# Substitutions in a minibinder against a universal stress protein family protein

The target was a universal stress protein family protein from Thermosporothrix; the sequence used may be a single domain of it. The structures and binding outcomes reported here are all computed, and none was measured.

Target sequence: MKTLLLPFLHDIDVGAIDQGFALARHLDCRLVALSLVHRPEDGVIRLEVIQQSKDFLEFLYRRSRHFQIPLQRIELHTPSPLSSIRALASELNNASILLFMRNEKGVLLDTDTILAVLQDLRLHFYLVLLHNKHEVITMPQAVLNLLQDSRQSKVTLTIATQQPVPQPELPTTRY

The site combined a target strand, His124 to Leu130, with nearby helices that contributed Leu23, His26, Leu144, Leu147 and Arg151, and with loop residues such as Asp28, Leu121, Ile137 and Met139. It was largely greasy, with polar groups at its margins.

The starting binder was a minibinder of 65 residues.

Starting binder sequence: MEFEDTGKGYVIVTADSLETMFRAVDFLSAVSDDEIIVELNTPYPDGKPRLIISEKQAERLRAAL

In silico complex, binder last:
């Protein structure tokens, strides 16, 4: 059974979580809820942050029973949320990572963390573009820029396999 | 673009390139309020980007091709 990793840093979003469970059901996956508690350099974690983590994990437990999806819950205190996401995805046999955005803003994670995770071409992602009631869904510009840069990085990887510099793409029909 | 109806209420659409996938997202955003799921760096041999969308979204996308 494949594993979906759902990382969380802050701000519980019911719509995002429900979409994560719906996707897990569609893909016949188990879900690992990773609640990240950022540990400051001074070593003191505020009680509000710990309470938010526990609230998130309890909410996911209740939703997992509603959706009938196998759930593992992990609370991880870490100085580096990014490194922890990467390490756990690897430890979970290359689990696919769920990332959520509404317009240009990260959901469950801050935008910069999402973009940093998306830069790692060794990881597999599901990027969920969430509906905003008063706005049309769009592919976030920061993601477009990052993925277009990744195509240029493909050229670097291709050069290591001795392929030529990419030529302008031919027009692609939508058929 | 290739459409795979899963029979589970969603359709997997495989795009030949990121550019084609971006155009599909833009189109679907204009005609649908449903969420759009973008699969990146797939473990499949071809590595092509994929969309996971509703049957209604897939119907509209196919009709526009």

In its modelled complex, binder strand residues 36 to 40 lay alongside the target strand. Ile36, Val38 and Leu40 formed backbone-to-backbone hydrogen bonds with target Leu129, Leu127 and Phe125. The first binder helix supplied Leu18, Phe22, Val25 and Ser29, while Tyr10 and Glu35 made contacts from loops. Each candidate below was built on the running best and compared with it.

1. Arginine in place of Glu39, on the binder's central strand: probably a far worse binder. The running best was kept. Glu39 had hydrogen-bonded to target His124 and Tyr126 and rested against both. With arginine, the model could not place the residue reliably, so no replacement contacts can be described. The substitution reversed the charge and lengthened the side chain, which may have cost the polar contacts that glutamate made.

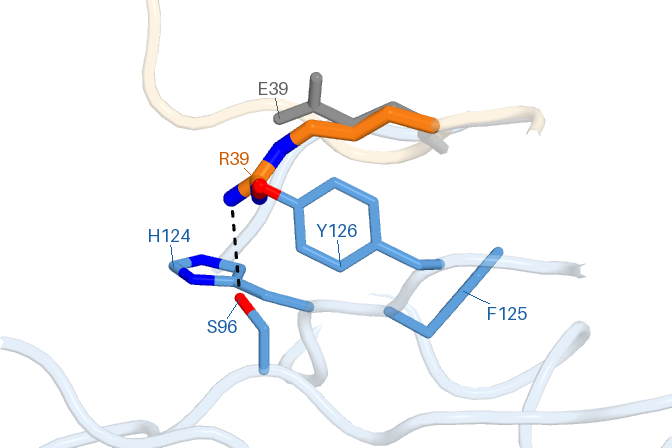
Close-up of arginine in place of Glu39, with the old side chain in gray, the new one in orange and target residues, including His124 and Tyr126, in blue. The close-ups each come from a single predicted structure, whose polar contacts are dashed; a bond that most other predictions lack is treated as absent in the text.

2. The binder with leucine in place of Ala30 and aspartate in place of Glu39 was predicted to underperform the running best by a wide margin, and was not carried forward. Ala30, on the first helix, had only grazed target Val136, whereas Glu39 had bonded to His124 and Tyr126. Neither new residue was placed with confidence. Aspartate keeps the negative charge but is shorter, so reach may matter at position 39. The leucine changed at the same time, however, and the loss cannot be assigned to either substitution.

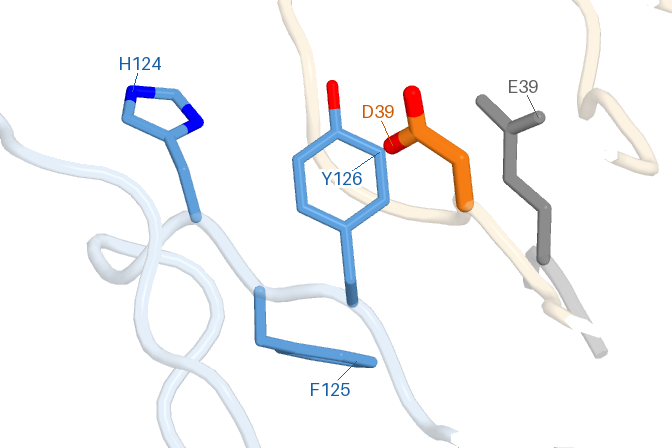
Close-up of aspartate in place of Glu39, with target His124, Phe125 and Tyr126.

3. The engagement with the target of the variant carrying glutamine in place of Met21 likely fades severely, and the running best stood. Met21, on the first helix, had made only slight contact with target Met139. The model gave no dependable placement for glutamine. The two side chains are similar in length but differ in polarity, so an amide probably suits this greasy neighborhood less well than a thioether.

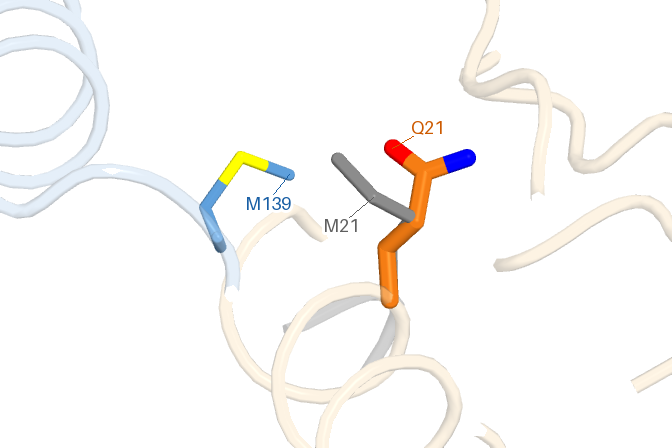
Close-up of glutamine in place of Met21, laid onto the earlier design's pose, with target Met139.

4. The interaction between the target and the variant with aspartate in place of Glu35 and threonine in place of Ile36 was predicted to suffer greatly. The running best did not change. Glu35, in the loop before the strand, had hydrogen-bonded to target Gln19 and touched Leu130. Ile36, the next residue, had paired through its backbone with Leu129 and covered that residue. Neither replacement was positioned reliably. Both were smaller, and threonine was also more polar, which may have weakened this edge, but the pair does not show which substitution mattered more.

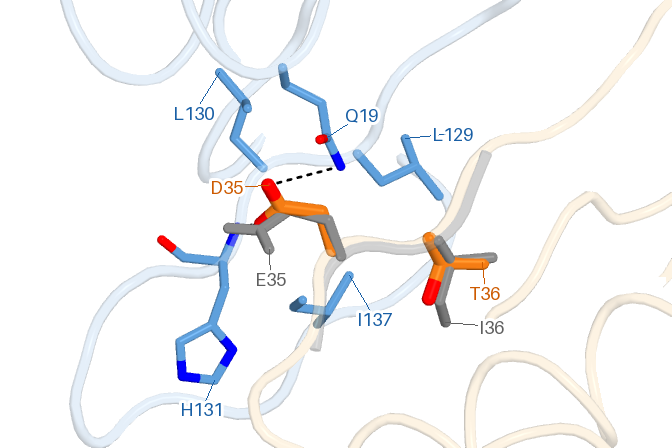
Close-up of aspartate in place of Glu35 and threonine in place of Ile36, with target Gln19, Leu129, Leu130, His131 and Ile137.

5. Computed for tyrosine in place of Glu39: far weaker binding to the target. The running best was retained. The glutamate's hydrogen bonds to target His124 and Tyr126 were the contacts at stake, and the tyrosine pose was too uncertain to show what took their place. Tyrosine can still hydrogen-bond, but it is bulkier and lacks the negative charge, a combination that probably fits this position poorly.

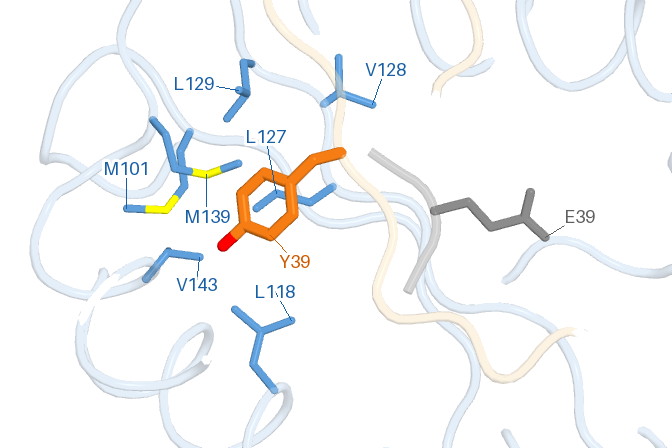
Close-up of tyrosine in place of Glu39, laid onto the earlier design's pose, with target residues including Leu127, Val128, Leu129 and Met139.

6. Tryptophan in place of Glu39: probably a far worse binder, and not adopted. The same contacts with target His124 and Tyr126 were at stake, and again the model offered no trustworthy position for the new side chain. Tryptophan brings a large aromatic surface but no carboxylate. Aromatic neighbors on the target were evidently not enough, in the model, to make up for that loss.

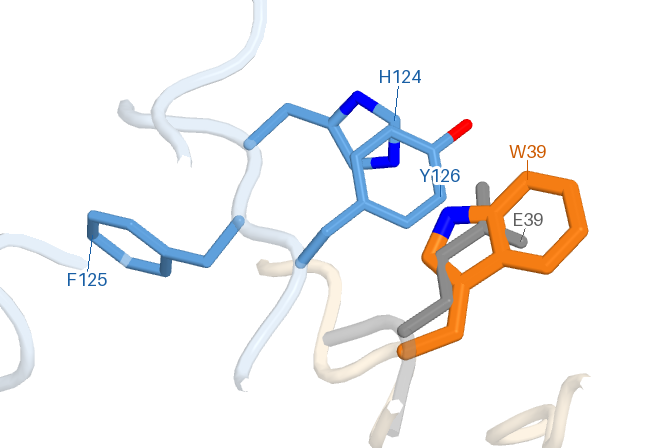
Close-up of tryptophan in place of Glu39, laid onto the earlier design's pose, with target His124, Phe125 and Tyr126.

7. The binder with tryptophan in place of Ile37 was predicted to underperform the running best by a large margin, so the isoleucine remained. Ile37, on the central strand, had nestled among target Leu23, Tyr126 and Val128. No firm pose emerged for the tryptophan. Its greasy character suits such neighbors, but its size probably does not suit a space that isoleucine already occupied.

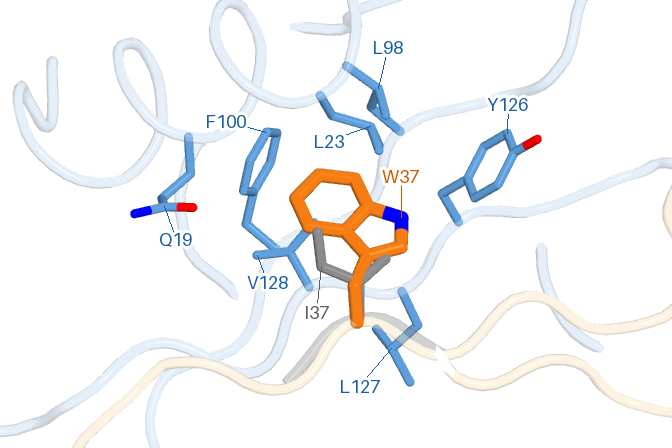
Close-up of tryptophan in place of Ile37, laid onto the earlier design's pose, with target residues including Leu23, Tyr126 and Val128.

8. The engagement with the target of the variant carrying leucine in place of Phe22 and methionine in place of Glu39 likely fades sharply. The running best was unchanged. Phe22, on the first helix, had lain against target Met139, Leu144 and Leu147, and Glu39 had bonded to His124 and Tyr126. Neither new residue was located with confidence. Methionine removes the charge at position 39, a plausible contributor, but the simultaneous change at position 22 leaves the cause unresolved.

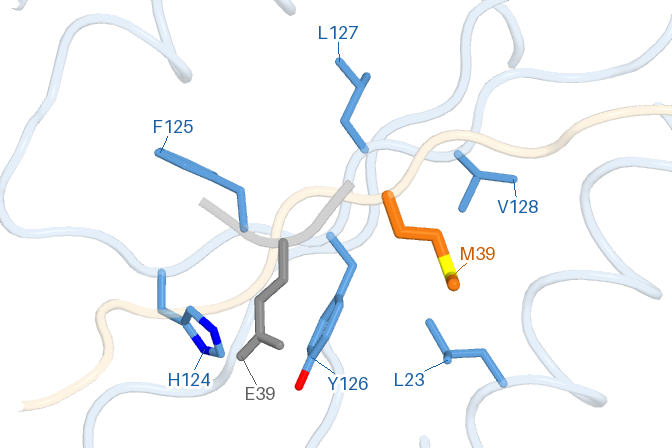
Close-up of methionine in place of Glu39, laid onto the earlier design's pose, with target residues including His124, Tyr126 and Val128.

9. The interaction between the target and the variant with leucine in place of Tyr10 and tryptophan in place of Met21 was predicted to suffer heavily, and neither substitution was kept. Tyr10, in a binder loop, had used its side chain to hydrogen-bond to the backbone of target His26 while resting against that residue. Met21 had made slight contact with Met139. Both new residues lacked a reliable pose. Leucine cannot make a side-chain hydrogen bond, which may account for part of the loss; the share due to tryptophan is unknown.

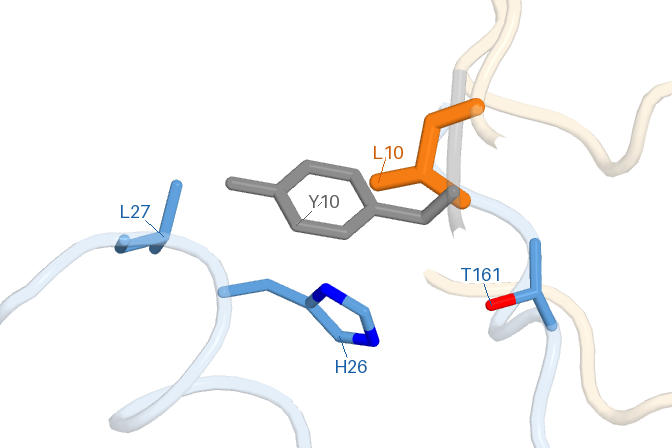
Close-up of leucine in place of Tyr10, with target His26, Leu27 and Thr161.

10. Computed for tyrosine in place of Ile36: far weaker binding to the target. The running best stayed in place. Ile36 had covered target Leu129 and paired with it through the backbone. The model did not settle on a position for tyrosine. The new side chain is larger, aromatic and partly polar, and so probably a poorer match for Leu129 than a compact aliphatic one.

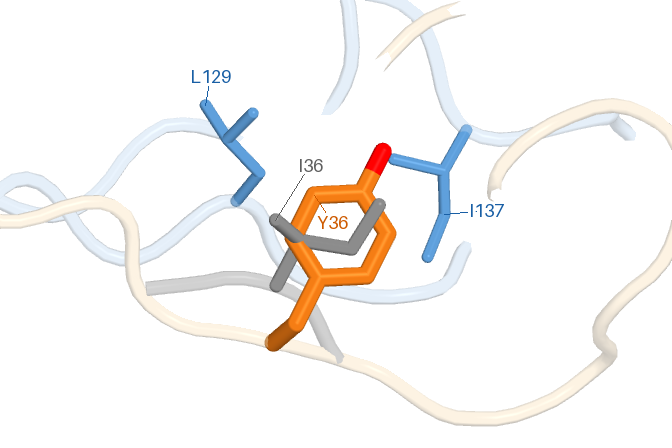
Close-up of tyrosine in place of Ile36, laid onto the earlier design's pose, with target Leu129 and Ile137.

11. Isoleucine in place of Lys8, in the loop preceding Tyr10: probably a worse binder, and set aside. Lys8 had only brushed target His26, whereas isoleucine rested more fully against it. The added contact therefore did not bring a predicted gain. Loss of the lysine's positive charge, with the acidic target residue Asp28 nearby, is a possible reason.

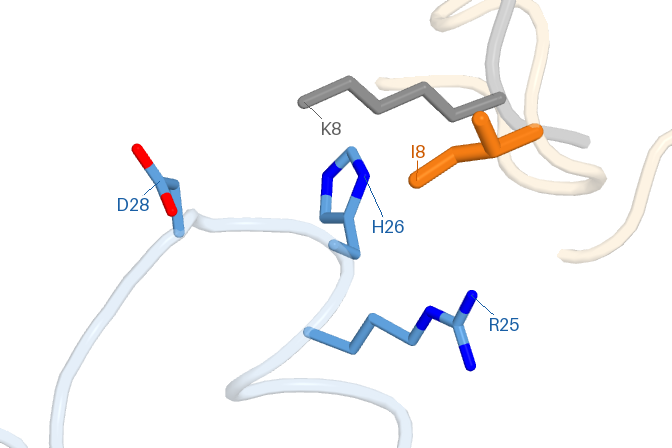
Close-up of isoleucine in place of Lys8, with target Arg25, His26 and Asp28.

12. The binder with lysine in place of Leu18 was predicted to match the running best, which was nevertheless kept. Leu18, on the first helix, had leaned on target Arg151. Lysine gave up that contact and hydrogen-bonded to Ser150 instead. One polar contact seems to have offset one lost packing contact, which suggests a tolerant position at the edge of the site.

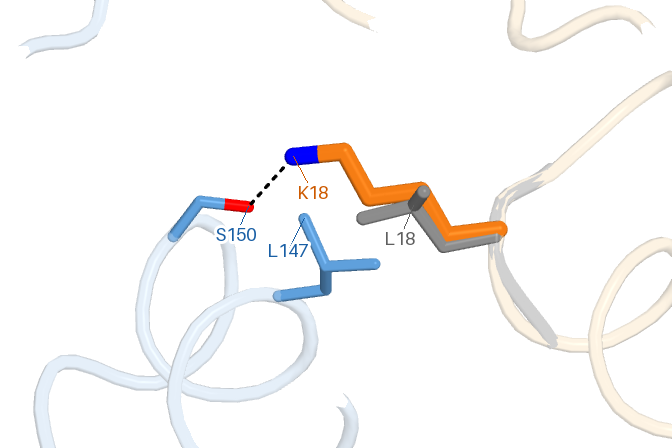
Close-up of lysine in place of Leu18, with the old binder laid onto the new pose and target Leu147 and Ser150 drawn.

13. The engagement with the target of the variant carrying arginine in place of Met1 likely fades. The starting methionine therefore stayed. Neither residue at this loop terminus held a steady contact with the target, but the modelled pose shifted. Tyr10 gained a hydrogen bond to target Gln19, while Asn41 lost its packing against Leu121. These indirect changes do not clearly explain the result.

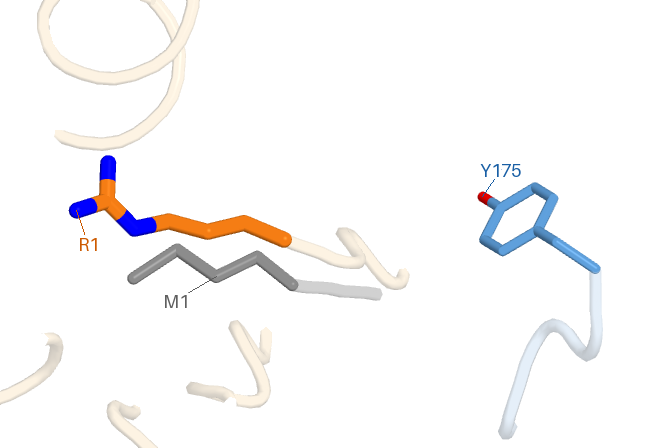
Close-up of arginine in place of Met1, with target Tyr175.

14. The interaction between the target and the variant with leucine in place of Ile37 was predicted to suffer greatly, and isoleucine was retained. The contacts at stake were again those with target Leu23, Tyr126 and Val128, and leucine could not be placed with assurance. Leucine and isoleucine are equally greasy and contain the same atoms, differing only in where the side chain branches. Side-chain shape, not just greasiness, therefore seems to matter here.

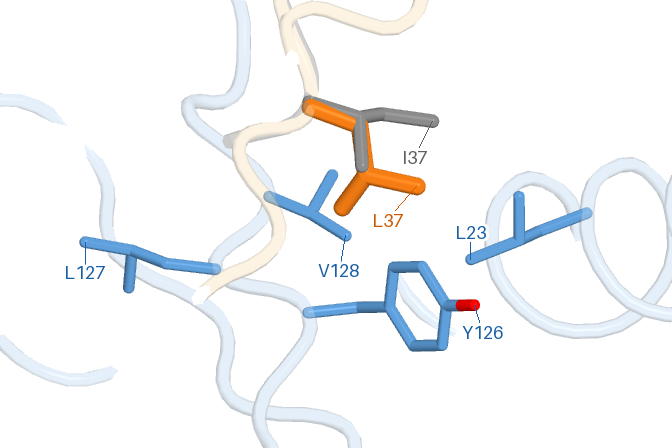
Close-up of leucine in place of Ile37, laid onto the earlier design's pose, with target Leu23, Tyr126, Leu127 and Val128.

15. Computed for serine in place of Thr42: tighter binding to the target. This variant became the running best. Position 42 lies in the loop after the central strand, and both threonine and serine touched target His124 only lightly. The substitution removed one methyl group and the overall pose shifted, but the listed contacts do not account for the gain.

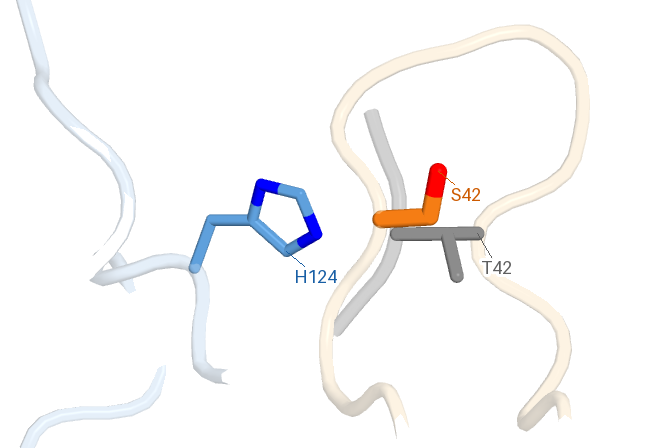
Close-up of serine in place of Thr42, with target His124.

16. Aspartate in place of Phe22 and proline in place of Glu35: probably a better binder. Both substitutions were carried forward with Ser42. Phe22 had covered target Met139, Leu144, Leu147 and Gln148, whereas aspartate kept only Leu144. Proline kept contact with Gln19 but lost glutamate's hydrogen bond to it and its contact with Leu130. As the pose shifted, Tyr10 hydrogen-bonded to the backbone of His26, Val25 reached Thr138 and Val38 reached Leu129; Thr6 lost His26, and Ile36 lost its packing on Leu129. The gains elsewhere may have outweighed the local losses, but neither substitution can be credited alone.

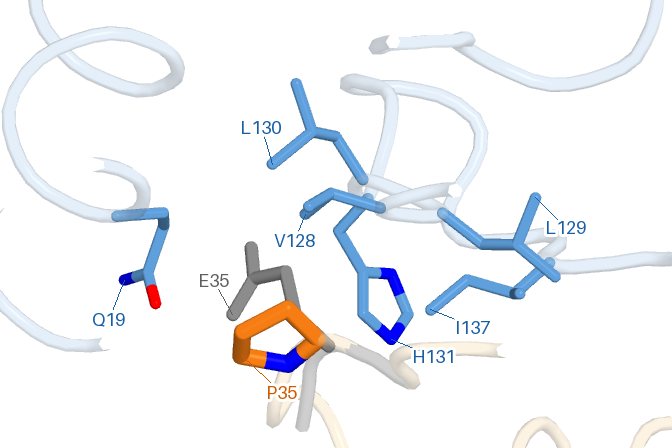
Close-up of proline in place of Glu35, with target residues including Gln19, Leu129, Leu130 and Ile137.

17. The binder with alanine in place of Val25 was predicted to underperform the running best by a wide margin, so valine remained. Val25, on the first helix, had packed against target Thr138 and Met139. Alanine lost both and made only light contact with Ile137. The smaller side chain probably left this part of the site poorly covered.

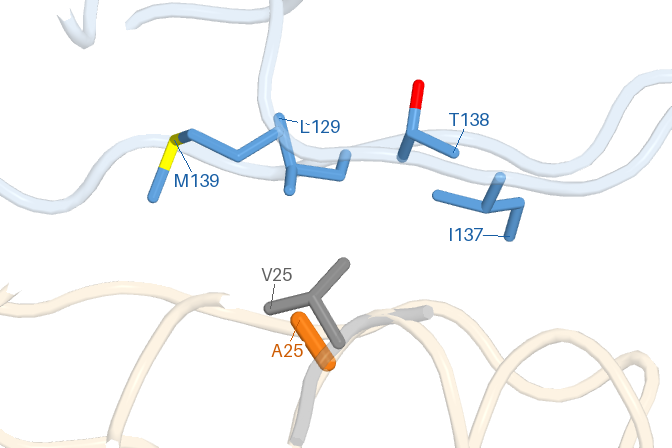
Close-up of alanine in place of Val25, with target Leu129, Ile137, Thr138 and Met139.

18. The engagement with the target of the variant carrying alanine in place of Met21 and isoleucine in place of Val38 likely fades, and neither substitution was adopted. Met21 had packed against target Met139, a contact that alanine did not hold. Isoleucine preserved the backbone pairing with Leu127 and the contact with Leu129, and added one with Met139. The loss at position 21 is a plausible cause, though the two changes were not tested separately.

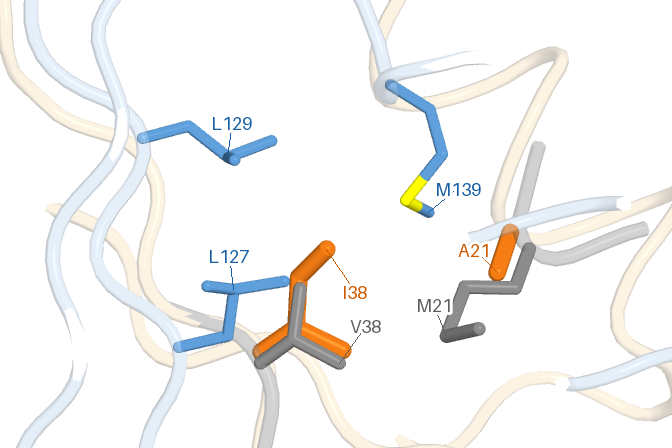
Close-up of isoleucine in place of Val38 and alanine in place of Met21, with target Leu127, Leu129 and Met139.

The overall best was the binder from candidate 16, which differed from the start by Asp22, Pro35 and Ser42. It was predicted to bind far better than the starting design, and its interface was modelled with confidence.

Final binder sequence: MEFEDTGKGYVIVTADSLETMDRAVDFLSAVSDDPIIVELNSPYPDGKPRLIISEKQAERLRAAL

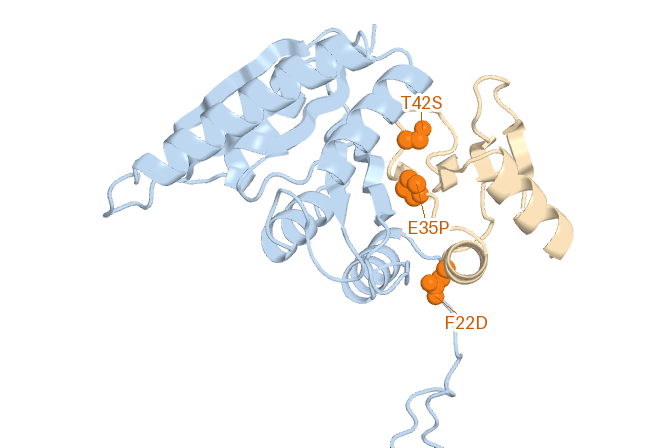
The whole final complex, with the target in pale blue, the binder in pale orange and the side chains that differ from the start as orange spheres.

**What this target wants from a binder**

The predictions favor a binder strand laid along target residues Phe125 to Leu129, with backbone pairing from positions 36, 38 and 40. Position 37 needs isoleucine's compact, branched shape against Leu23, Tyr126 and Val128; leucine and tryptophan each fared far worse there. Position 36 also favors isoleucine over tyrosine, while threonine failed only alongside another change. At position 39, glutamate's length and charge suit His124 and Tyr126. Arginine, tyrosine and tryptophan each failed alone, and aspartate and methionine failed in combinations.

On the first helix, valine at 25 and methionine at 21 appear to cover Met139 and its surroundings. Alanine at 25 and glutamine at 21 were each predicted to be far worse. Position 18 accepts either leucine or lysine. In the loops, the predictions favor Lys8, which forms a salt bridge with Asp28 in the final model, and Tyr10, which bonds to the backbone of His26, although Tyr10 was tested only together with another change.

Asp22 and Pro35 are favored as a pair, their separate effects unknown, and Ser42 is favored for reasons the contacts do not show. The main things to avoid are lost charge or added aromatic bulk at position 39, reshaped side chains at position 37 and a trimmed one at position 25. Extra contact alone is a poor guide, since isoleucine at position 8 gained contact and was still predicted to bind less well.